Fitting a nanobody to a cupin barrel protein

The target is a Cupin 2 conserved barrel domain-containing protein, possibly just one domain of it. The site poses a mixed chemical problem: acidic and basic side chains lie close together, among glycine-rich loops with exposed backbone and a tyrosine ring. A binder has to accommodate charge, polar backbone and nonpolar surface at once. All the complexes here are computer models, and every binding outcome is a prediction drawn from them.

Target sequence: MLIKKDKAKIVDKGAKKIRKYTSPGRKLEINHMILNGRTPEREGTFLCETKVHFMVFVIKGNGKMYVGDEIFEVSEGDCVDVPAGTKFAAEGYDFEYITAESPAWYSEQATIVDKDGNIVEK

Starting nanobody sequence: DVQLVESGGGLVQPGGSLRLSCAASESIFKGYTMAWYRQGPGEQRELVAVIFASGSTGYADSVKGRFTISRDNAKNMVYLLMSNLRPEDTAVYYCNRQRRSPWGQGTQVTVSS

In silico complex, binder last:
Amino acid sequence: MLIKKDKAKIVDKGAKKIRKYTSPGRKLEINHMILNGRTPEREGTFLCETKVHFMVFVIKGNGKMYVGDEIFEVSEGDCVDVPAGTKFAAEGYDFEYITAESPAWYSEQATIVDKDGNIVEK
Amino acid sequence: DVQLVESGGGLVQPGGSLRLSCAASESIFKGYTMAWYRQGPGEQRELVAVIFASGSTGYADSVKGRFTISRDNAKNMVYLLMSNLRPEDTAVYYCNRQRRSPWGQGTQVTVSS
């Protein structure tokens, strides 16, 4: 099945612009991400995808990725693996990457945590 | 609450310099990435520079080497030092937290001989 660019869902707010390609049945999802800032936006906070495992593949530019307790400086061609339950944040300017997610993202599983993994406001 | 106030714009000759200032409320500023945007006549608002809470920075190619973004965390201030100004830098300049409402009124920069 072909999913054309003009049929992909766009999320464009804050630091990021996302073009989402969701597989029928929602078992897989690929996103094109453009980042100009930090996600999550507040310093010292991290996204924790409690049920979604994702990988990041950098396609343009440079960025910093916070994965668990590690900090990676990443650039074009690098790939980062983020298992479900691993805290994550990213920073970049004119920074583009692809995410592959399994299952497709849904808001009920996502939390925002602090550096110690405690849930903060959502 | 007053959220964002830009200042320091004006008329300047090509090659000149200006320093823009942005006063932000603590709730907008503390712990967040801040940025400068500009909107030229008949154009869309474009990102010029970012400064992360850590102090790291990023710049649009068109201003790299000429503009410097900085922040004063004690005063909740963001600055944009603009050097070697060109007519194409003419725009209304806005300070913002990563394209989040509210926006300030902006400050006009005009580069003309």
């Amino acid at each position: 099945m072909l999913i054309k660019k003009d049929k992909a869902k766009i999320v464009d707010k804050g630091a990021k612009k996302i073009r989402k390609y969701t597989s029928p049945g929602r078992k897989l999802e690929i996103n094109h991400m453009i980042l100009n800032g930090r996600t999550p936006e507040r310093e010292g906070t991290f996204l924790c995808e409690t049920k979604v495992h994702f990988m990041v593949f950098v396609i343009k530019g440079n960025g910093k990725m916070y994965v668990g307790d590690e900090i990676f400086e990443v650039s074009e061609g690098d790939c980062v693996d983020v298992p479900a339950g691993t805290k994550f944040a990213a920073e970049g300017y004119d920074f583009e990457y692809i995410t592959a997610e399994s299952p497709a993202w849904y808001s009920e599983q996502a939390t925002i945590v602090d550096k110690d993994g405690n849930i903060v406001e959502k | 609450d007053v959220q964002l106030v830009e200042s320091g714009g004006g008329l300047v000759q090509p090659g000149g310099s200006l320093r823009l200032s942005c006063a932000a409320s603590e709730s907008i500023f503390k712990g967040y990435t801040m940025a400068w945007y500009r909107q030229g006549p008949g154009e869309q608002r474009e990102l010029v520079a970012v400064i992360f809470a850590s102090g790291s920075t990023g710049y649009a190619d068109s201003v790299k080497g000429r503009f410097t973004i900085s922040r004063d965390n004690a005063k909740n201030m963001v600055y944009l030092l603009m050097s070697n100004l060109r007519p194409e830098d003419t725009a209304v300049y806005y300070c913002n937290r990563q394209r989040r409402s509210p926006w300030g009124q902006g400050t006009q920069v005009t580069v003309s001989s």

Numbering runs sequentially along each chain and follows no antibody scheme. Each step is compared with the baseline, the best design so far, which changes only when a variant ranks higher. Substitutions are always in the nanobody, whose binding loops are CDR1, CDR2 and CDR3.

Step 1. Gly31 in CDR1 makes a backbone-to-backbone hydrogen bond with target Glu43, and Phe52 in CDR2 rests against target Gly37, Glu91 and Gly92. What follows from Gly31 to Ser with Phe52 to Gly?

Result: The variant ranks lower. Ser31 keeps the backbone bond, but Gly52 has no lasting contact with the target. Losing the ring's packing is the likelier cause, though the substitutions are not separated.

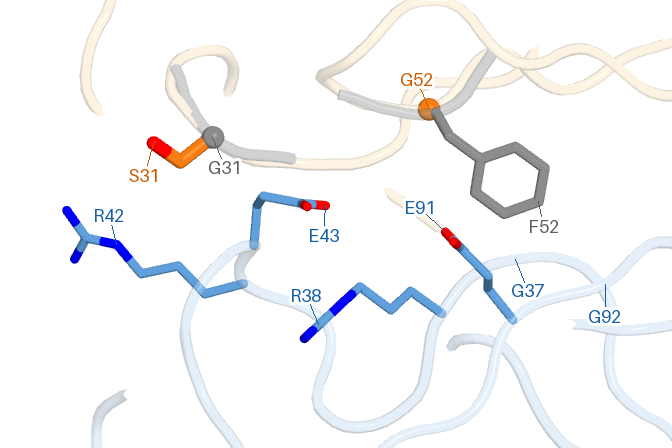
Gly31 to Ser and Phe52 to Gly near target Gly37, Glu43, Glu91 and Gly92, with old side chains gray, new ones orange and target residues blue. Throughout, dashed lines are the polar contacts of just the one model drawn; the description keeps to bonds found in a majority of the models.

Step 2. Arg100 in CDR3 lies against target Gly14 and Glu41, forming a salt bridge with the glutamate. How does Arg100 to Lys fare?

Result: It ranks lower. Lysine preserves the salt bridge but loses touch with Gly14, suggesting that arginine's broad, flat tip contributes packing as well as charge.

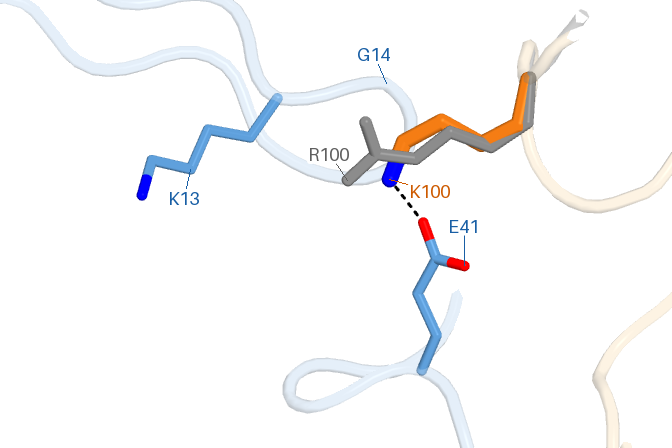
Arg100 to Lys beside target Lys13, Gly14 and Glu41.

Step 3. Val50 in CDR2 sits against target Tyr93. What does Val50 to Ile do?

Result: The design ranks higher, and Ile50 enters the baseline. Its partner is still Tyr93, so the extra carbon probably fills the space beside the ring more snugly.

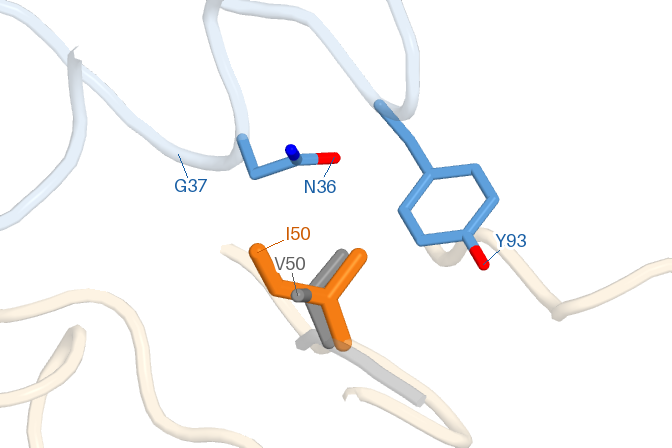
Val50 to Ile beside target Asn36, Gly37 and Tyr93.

Step 4. Tyr32 in CDR1 leans on target Glu41 and Arg42 and hydrogen-bonds to the arginine, while Tyr59 in CDR2 only grazes target Tyr93. Where do Tyr32 to Trp and Tyr59 to Ser leave the design?

Result: It ranks far lower. Trp32 keeps the packing but loses the hydrogen bond. New bonds, from the Ser59 backbone to Tyr93 and from nanobody Gln98 to the target's Glu41 backbone, do not compensate. The bulkier ring may fit poorly, although either substitution could be responsible.

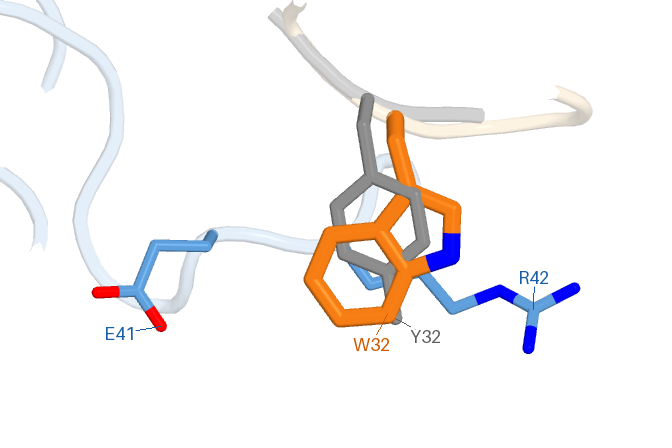
Tyr32 to Trp beside target Glu41 and Arg42.

Step 5. Ile50 touches target Tyr93, and Phe52 covers target Gly37, Glu91 and Gly92. What happens with Ile50 to Thr and Phe52 to Asp?

Result: This pair ranks far lower, and the model cannot place the nanobody reliably. Both substitutions remove nonpolar surface, and aspartate would bring a negative charge near Glu91, so either could plausibly disrupt the fit.

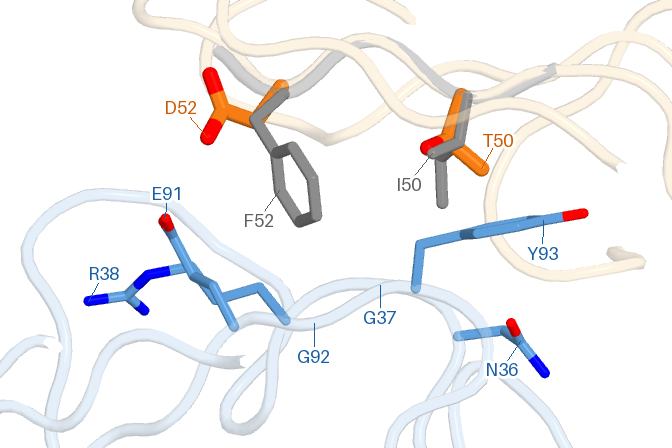
Ile50 to Thr and Phe52 to Asp, overlaid on the earlier design's pose, near target Gly37, Glu91, Gly92 and Tyr93.

Step 6. Arg99 in CDR3 forms a salt bridge with target Asp12 and meets target Gly14 through packing and a hydrogen bond to its backbone. Phe52 still spans target Gly37, Glu91 and Gly92. What is the effect of Phe52 to Leu with Arg99 to Asn?

Result: The ranking is about level, so the baseline stays. Leu52 touches only Glu91, and Asn99 hardly reaches Asp12 or Gly14. The contacts do not explain why these losses cost so little.

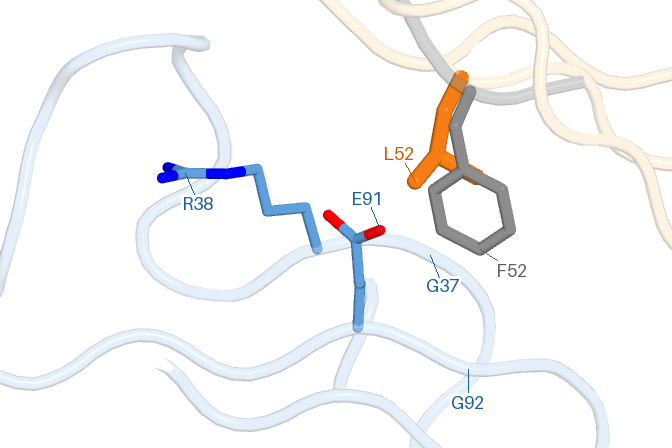
Phe52 to Leu near target Gly37, Glu91 and Gly92.

Step 7. Gly58 in CDR2 just brushes target Tyr93, and Phe52 has the same partners, target Gly37, Glu91 and Gly92. How do Phe52 to Ser and Gly58 to Ile compare with the baseline?

Result: They rank far lower, with no dependable binding arrangement. Serine may leave a gap where the ring was, or isoleucine may crowd a spot that held no side chain.

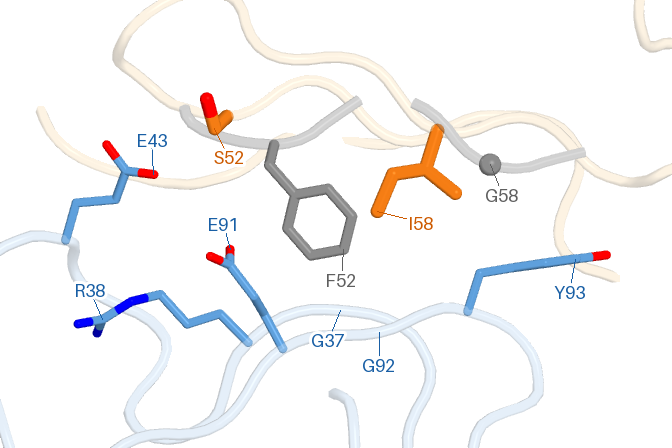
Phe52 to Ser and Gly58 to Ile near target Gly37, Glu91, Gly92 and Tyr93.

Step 8. Tyr59 makes only glancing contact with target Tyr93. What comes of Tyr59 to His?

Result: The design ranks about the same and is not kept. His59 is equally peripheral, which probably explains the tolerance. Nanobody Ile50 picks up a contact with target Asn36, to no clear benefit.

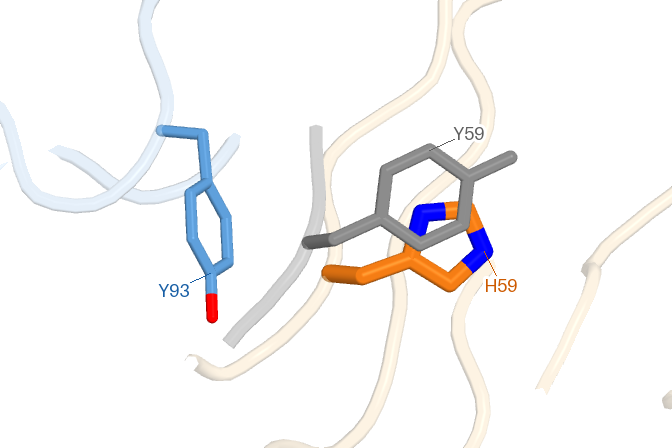
Tyr59 to His beside target Tyr93.

Step 9. Gln98 in CDR3 touches target Ala15 and Glu41 and hydrogen-bonds to the backbone of target Arg38, while Tyr59 skims target Tyr93. What do Tyr59 to Ile and Gln98 to Ser bring?

Result: Together they rank higher, and both are carried forward. Ile59 remains marginal. Ser98 gives up the Arg38 bond but nestles against Gly14, Ala15 and Glu41. Nanobody Thr33 now reaches target Gly37, while Arg99 loses its packing against Gly14. A smaller residue at 98 may let the surfaces settle closer, but neither substitution can be credited alone.

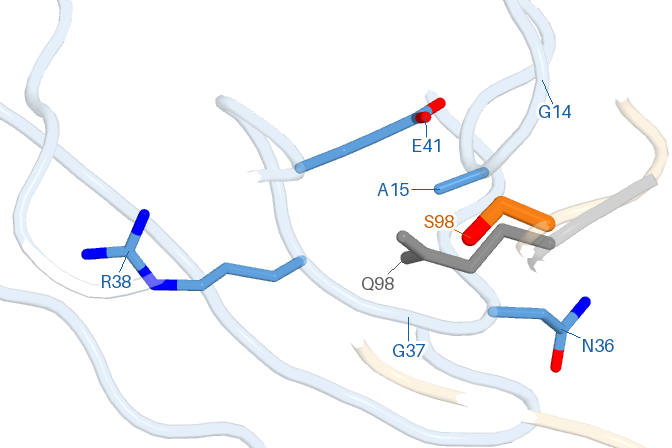
Gln98 to Ser among target Gly14, Ala15, Arg38 and Glu41.

Step 10. Ile50 now contacts target Asn36 and Tyr93, and Gly58 lies at the edge of that tyrosine. How does the design respond to Ile50 to Val and Gly58 to Ser?

Result: It ranks far lower. Ser58 gains packing on Tyr93, but Val50 no longer reaches Asn36. Nanobody Thr33 loses Gly37, and the backbone of nanobody Ala60 loses its hydrogen bond to Tyr93. Valine already trailed isoleucine in step 3, and a side chain at 58 may also nudge the interface out of position.

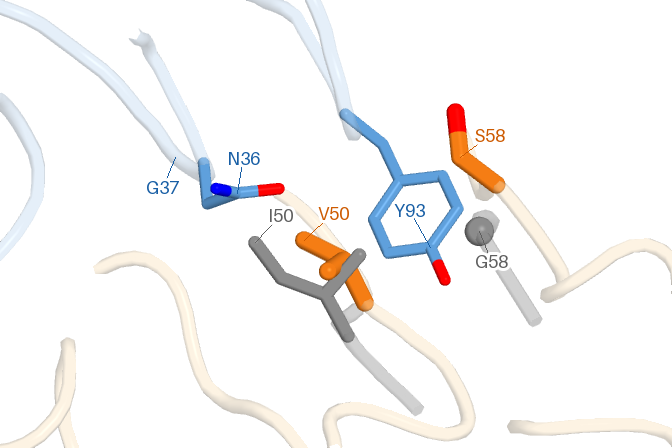
Ile50 to Val and Gly58 to Ser near target Asn36, Gly37 and Tyr93.

Step 11. With Ile50 seated against target Asn36 and Tyr93, what does Ile50 to Tyr do?

Result: The variant ranks far lower, and its position on the target becomes uncertain. This lone substitution suggests that the space cannot take a large, rigid ring.

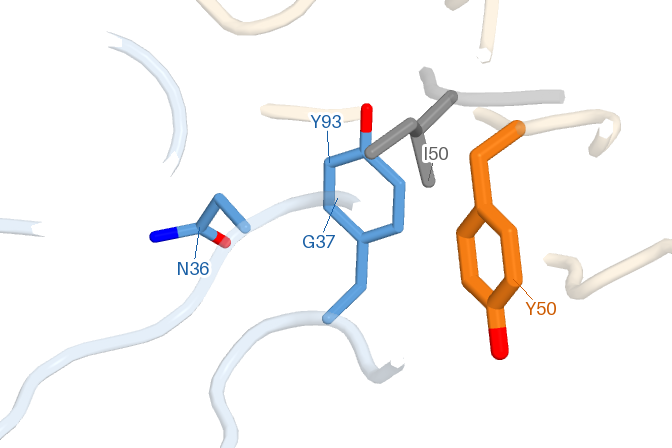
Ile50 to Tyr beside target Asn36, Gly37 and Tyr93.

Step 12. Ile50 meets target Asn36 and Tyr93, and Phe52 meets target Gly37, Glu91 and Gly92. What if Ile50 to Tyr is combined with Phe52 to Tyr?

Result: Again the design ranks far lower, without a trustworthy pose. Tyr50 does this by itself, so little can be concluded about the added hydroxyl at 52.

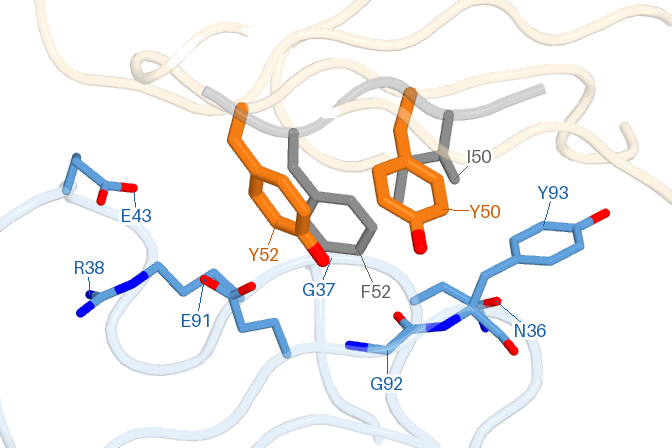
Ile50 to Tyr and Phe52 to Tyr near target Asn36, Gly37, Glu91 and Tyr93.

Step 13. In CDR1, Tyr32 rests on target Glu41 and Arg42, and Thr33 on target Gly37. What is the outcome of Tyr32 to Leu with Thr33 to Ile?

Result: The pair ranks far lower. Leu32 keeps the same partners, Ile33 adds target Arg38, and nanobody Arg97 gains a salt bridge with Glu41. These contacts do not account for the drop, though purely nonpolar side chains may suit this charged loop poorly.

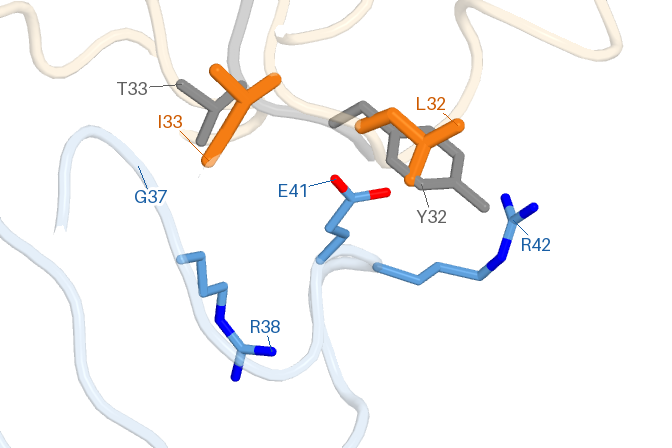
Tyr32 to Leu and Thr33 to Ile near target Gly37, Arg38, Glu41 and Arg42.

Step 14. Ile50 lies against target Asn36 and Tyr93, with Phe52 over target Gly37, Glu91 and Gly92. How do Ile50 to Gln and Phe52 to Leu fare?

Result: This design ranks higher and becomes the baseline. Gln50 retains the packing and adds hydrogen bonds to the backbone of Gly37 and Gly92, while Leu52 touches only Glu91. Glutamine's amide seems to satisfy backbone groups that the ring merely covered, and leucine may give it room. Gln50 is not tested with Phe52, so the gain belongs to the pair.

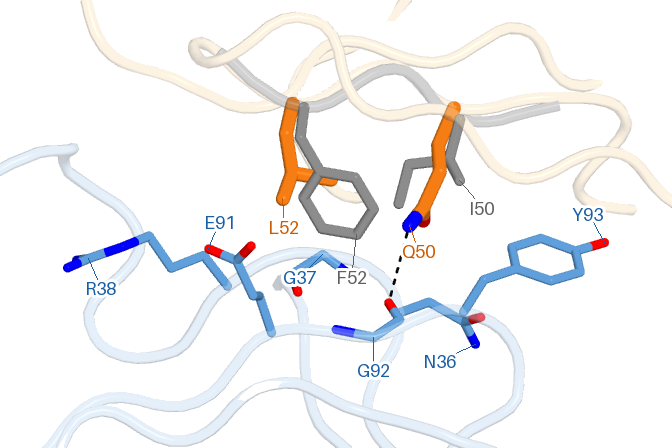
Ile50 to Gln and Phe52 to Leu among target Asn36, Gly37, Glu91, Gly92 and Tyr93.

Step 15. Tyr32 adjoins target Glu41 and Arg42, and Thr33 adjoins target Gly37. What happens with Tyr32 to Arg and Thr33 to Arg?

Result: The design ranks far lower. Arg32 forms a salt bridge with Glu41 but sits close to the like-charged Arg42, and Arg33 hydrogen-bonds to the target's Asn36 backbone. In CDR3, Arg100 loses its Glu41 salt bridge and shifts toward target Asp12 and Lys13, and Arg99 loses its bond to Gly14. Repulsion and competition for Glu41 probably outweigh the gains.

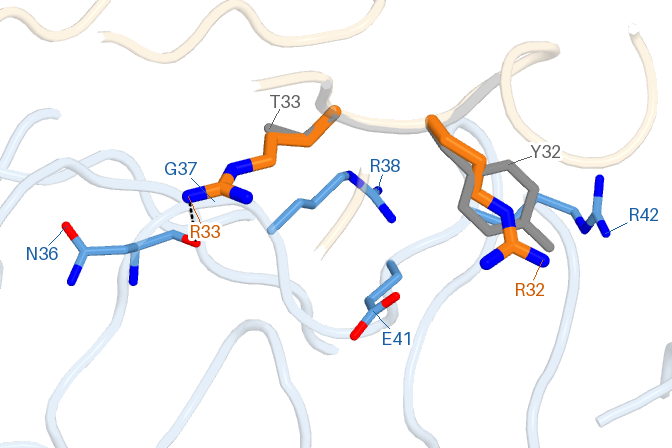
Tyr32 to Arg and Thr33 to Arg near target Asn36, Gly37, Glu41 and Arg42.

Step 16. Gly31 is hydrogen-bonded to target Glu43, backbone to backbone. What does Gly31 to Asn do?

Result: The ranking is essentially unchanged, and Gly31 stays. Asn31 makes the same bond, presumably because it needs no particular side chain.

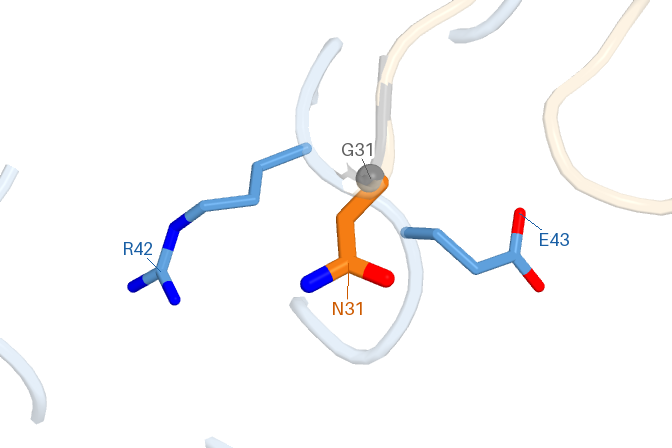
Gly31 to Asn beside target Arg42 and Glu43.

Step 17. Tyr32 contacts target Glu41 and Arg42. Gln50 touches target Asn36 and Tyr93 and bonds to the backbone of target Gly37 and Gly92. Where do Tyr32 to Gln and Gln50 to Ser place the design?

Result: It ranks far lower, and no reliable complex emerges. Serine is probably too short to reach glutamine's partners, and losing the Tyr32 ring could matter as much.

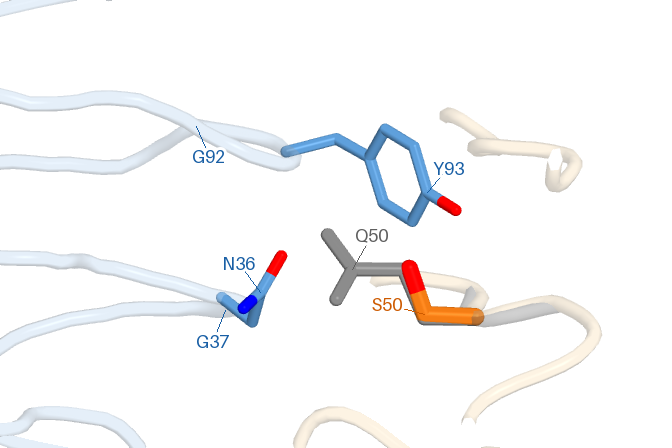
Gln50 to Ser, overlaid on the earlier design's pose, near target Asn36, Gly37, Gly92 and Tyr93.

Step 18. Gly31 meets target Glu43 through its backbone alone. What is the effect of Gly31 to Arg?

Result: It ranks on a par with the baseline and is not adopted. Arg31 keeps the bond and lies along target Arg42 and Glu43 without forming a salt bridge. That extra contact apparently adds little.

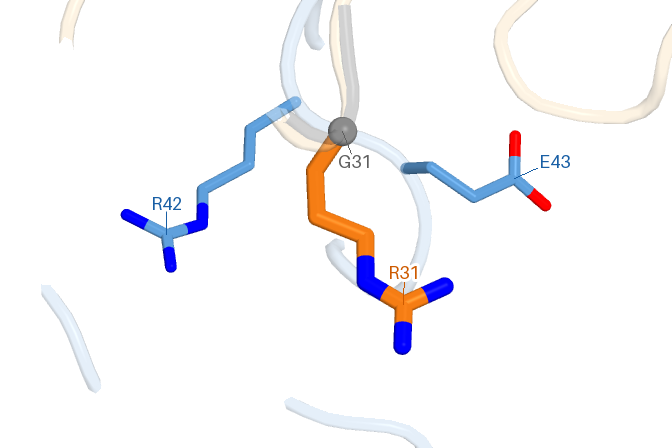
Gly31 to Arg beside target Arg42 and Glu43.

Step 19. Ser98 sits against target Gly14 and Ala15. How does Ser98 to Tyr fare?

Result: The variant ranks far lower. Tyr98 extends to target Asn36, which nanobody Gln50 stops touching. Arg99 now lies against target Lys13 and Gly14 but loses its Asp12 salt bridge and Gly14 hydrogen bond. A new bond from the nanobody's Lys30 backbone to target Arg42 does not make up for this. The ring likely displaces its neighbors.

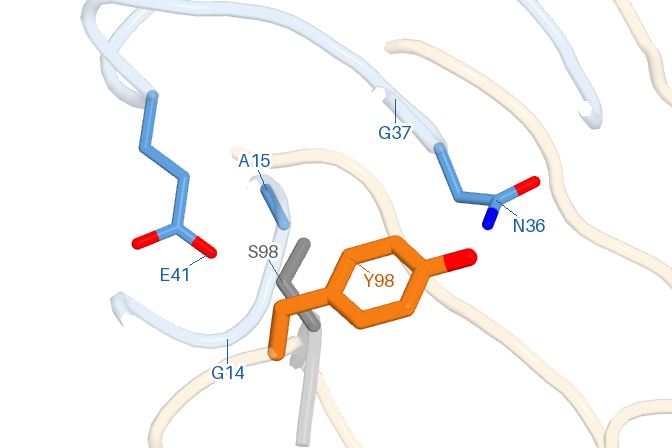
Ser98 to Tyr among target Gly14, Ala15, Asn36 and Glu41.

The best design is the one from step 14, which differs from the start by Val50 to Gln, Phe52 to Leu, Tyr59 to Ile and Gln98 to Ser. It ranks far higher than the starting nanobody, and its interface is predicted with confidence.

Final nanobody sequence: DVQLVESGGGLVQPGGSLRLSCAASESIFKGYTMAWYRQGPGEQRELVAQILASGSTGIADSVKGRFTISRDNAKNMVYLLMSNLRPEDTAVYYCNRSRRSPWGQGTQVTVSS

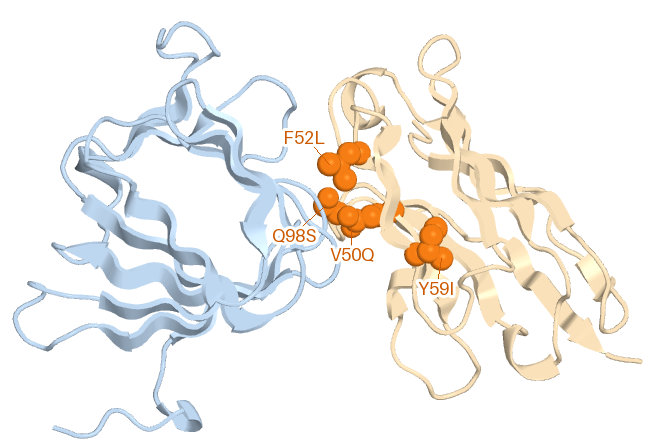
The final complex, with the target pale blue, the nanobody pale orange and side chains that differ from the start as orange spheres.

Around target Asn36, Gly37, Gly92 and Tyr93, the predictions favor a medium-length side chain at nanobody position 50, ideally glutamine, which both packs and bonds to backbone, paired with a nonpolar leucine at 52 against Glu91. Nanobody Leu47 and the Ala60 backbone also hold Tyr93. Tyrosine at 50 is disfavored, as are the combinations with small or acidic residues at 52 or any side chain at 58.

At target Gly14 and Ala15, the models favor a small residue at nanobody position 98 over a ring, and arginine over lysine at 100, where it also pairs with Glu41. Arg99 bridges to Asp12, though its necessity is unproven. Beside target Glu41 and Arg42, Tyr32 and Thr33 are best retained and extra positive charge avoided, bearing in mind that these positions change only in paired substitutions. Positions 31 and 59 appear permissive. Overall, the predictions favor a close fit with satisfied backbone groups over added bulk or charge.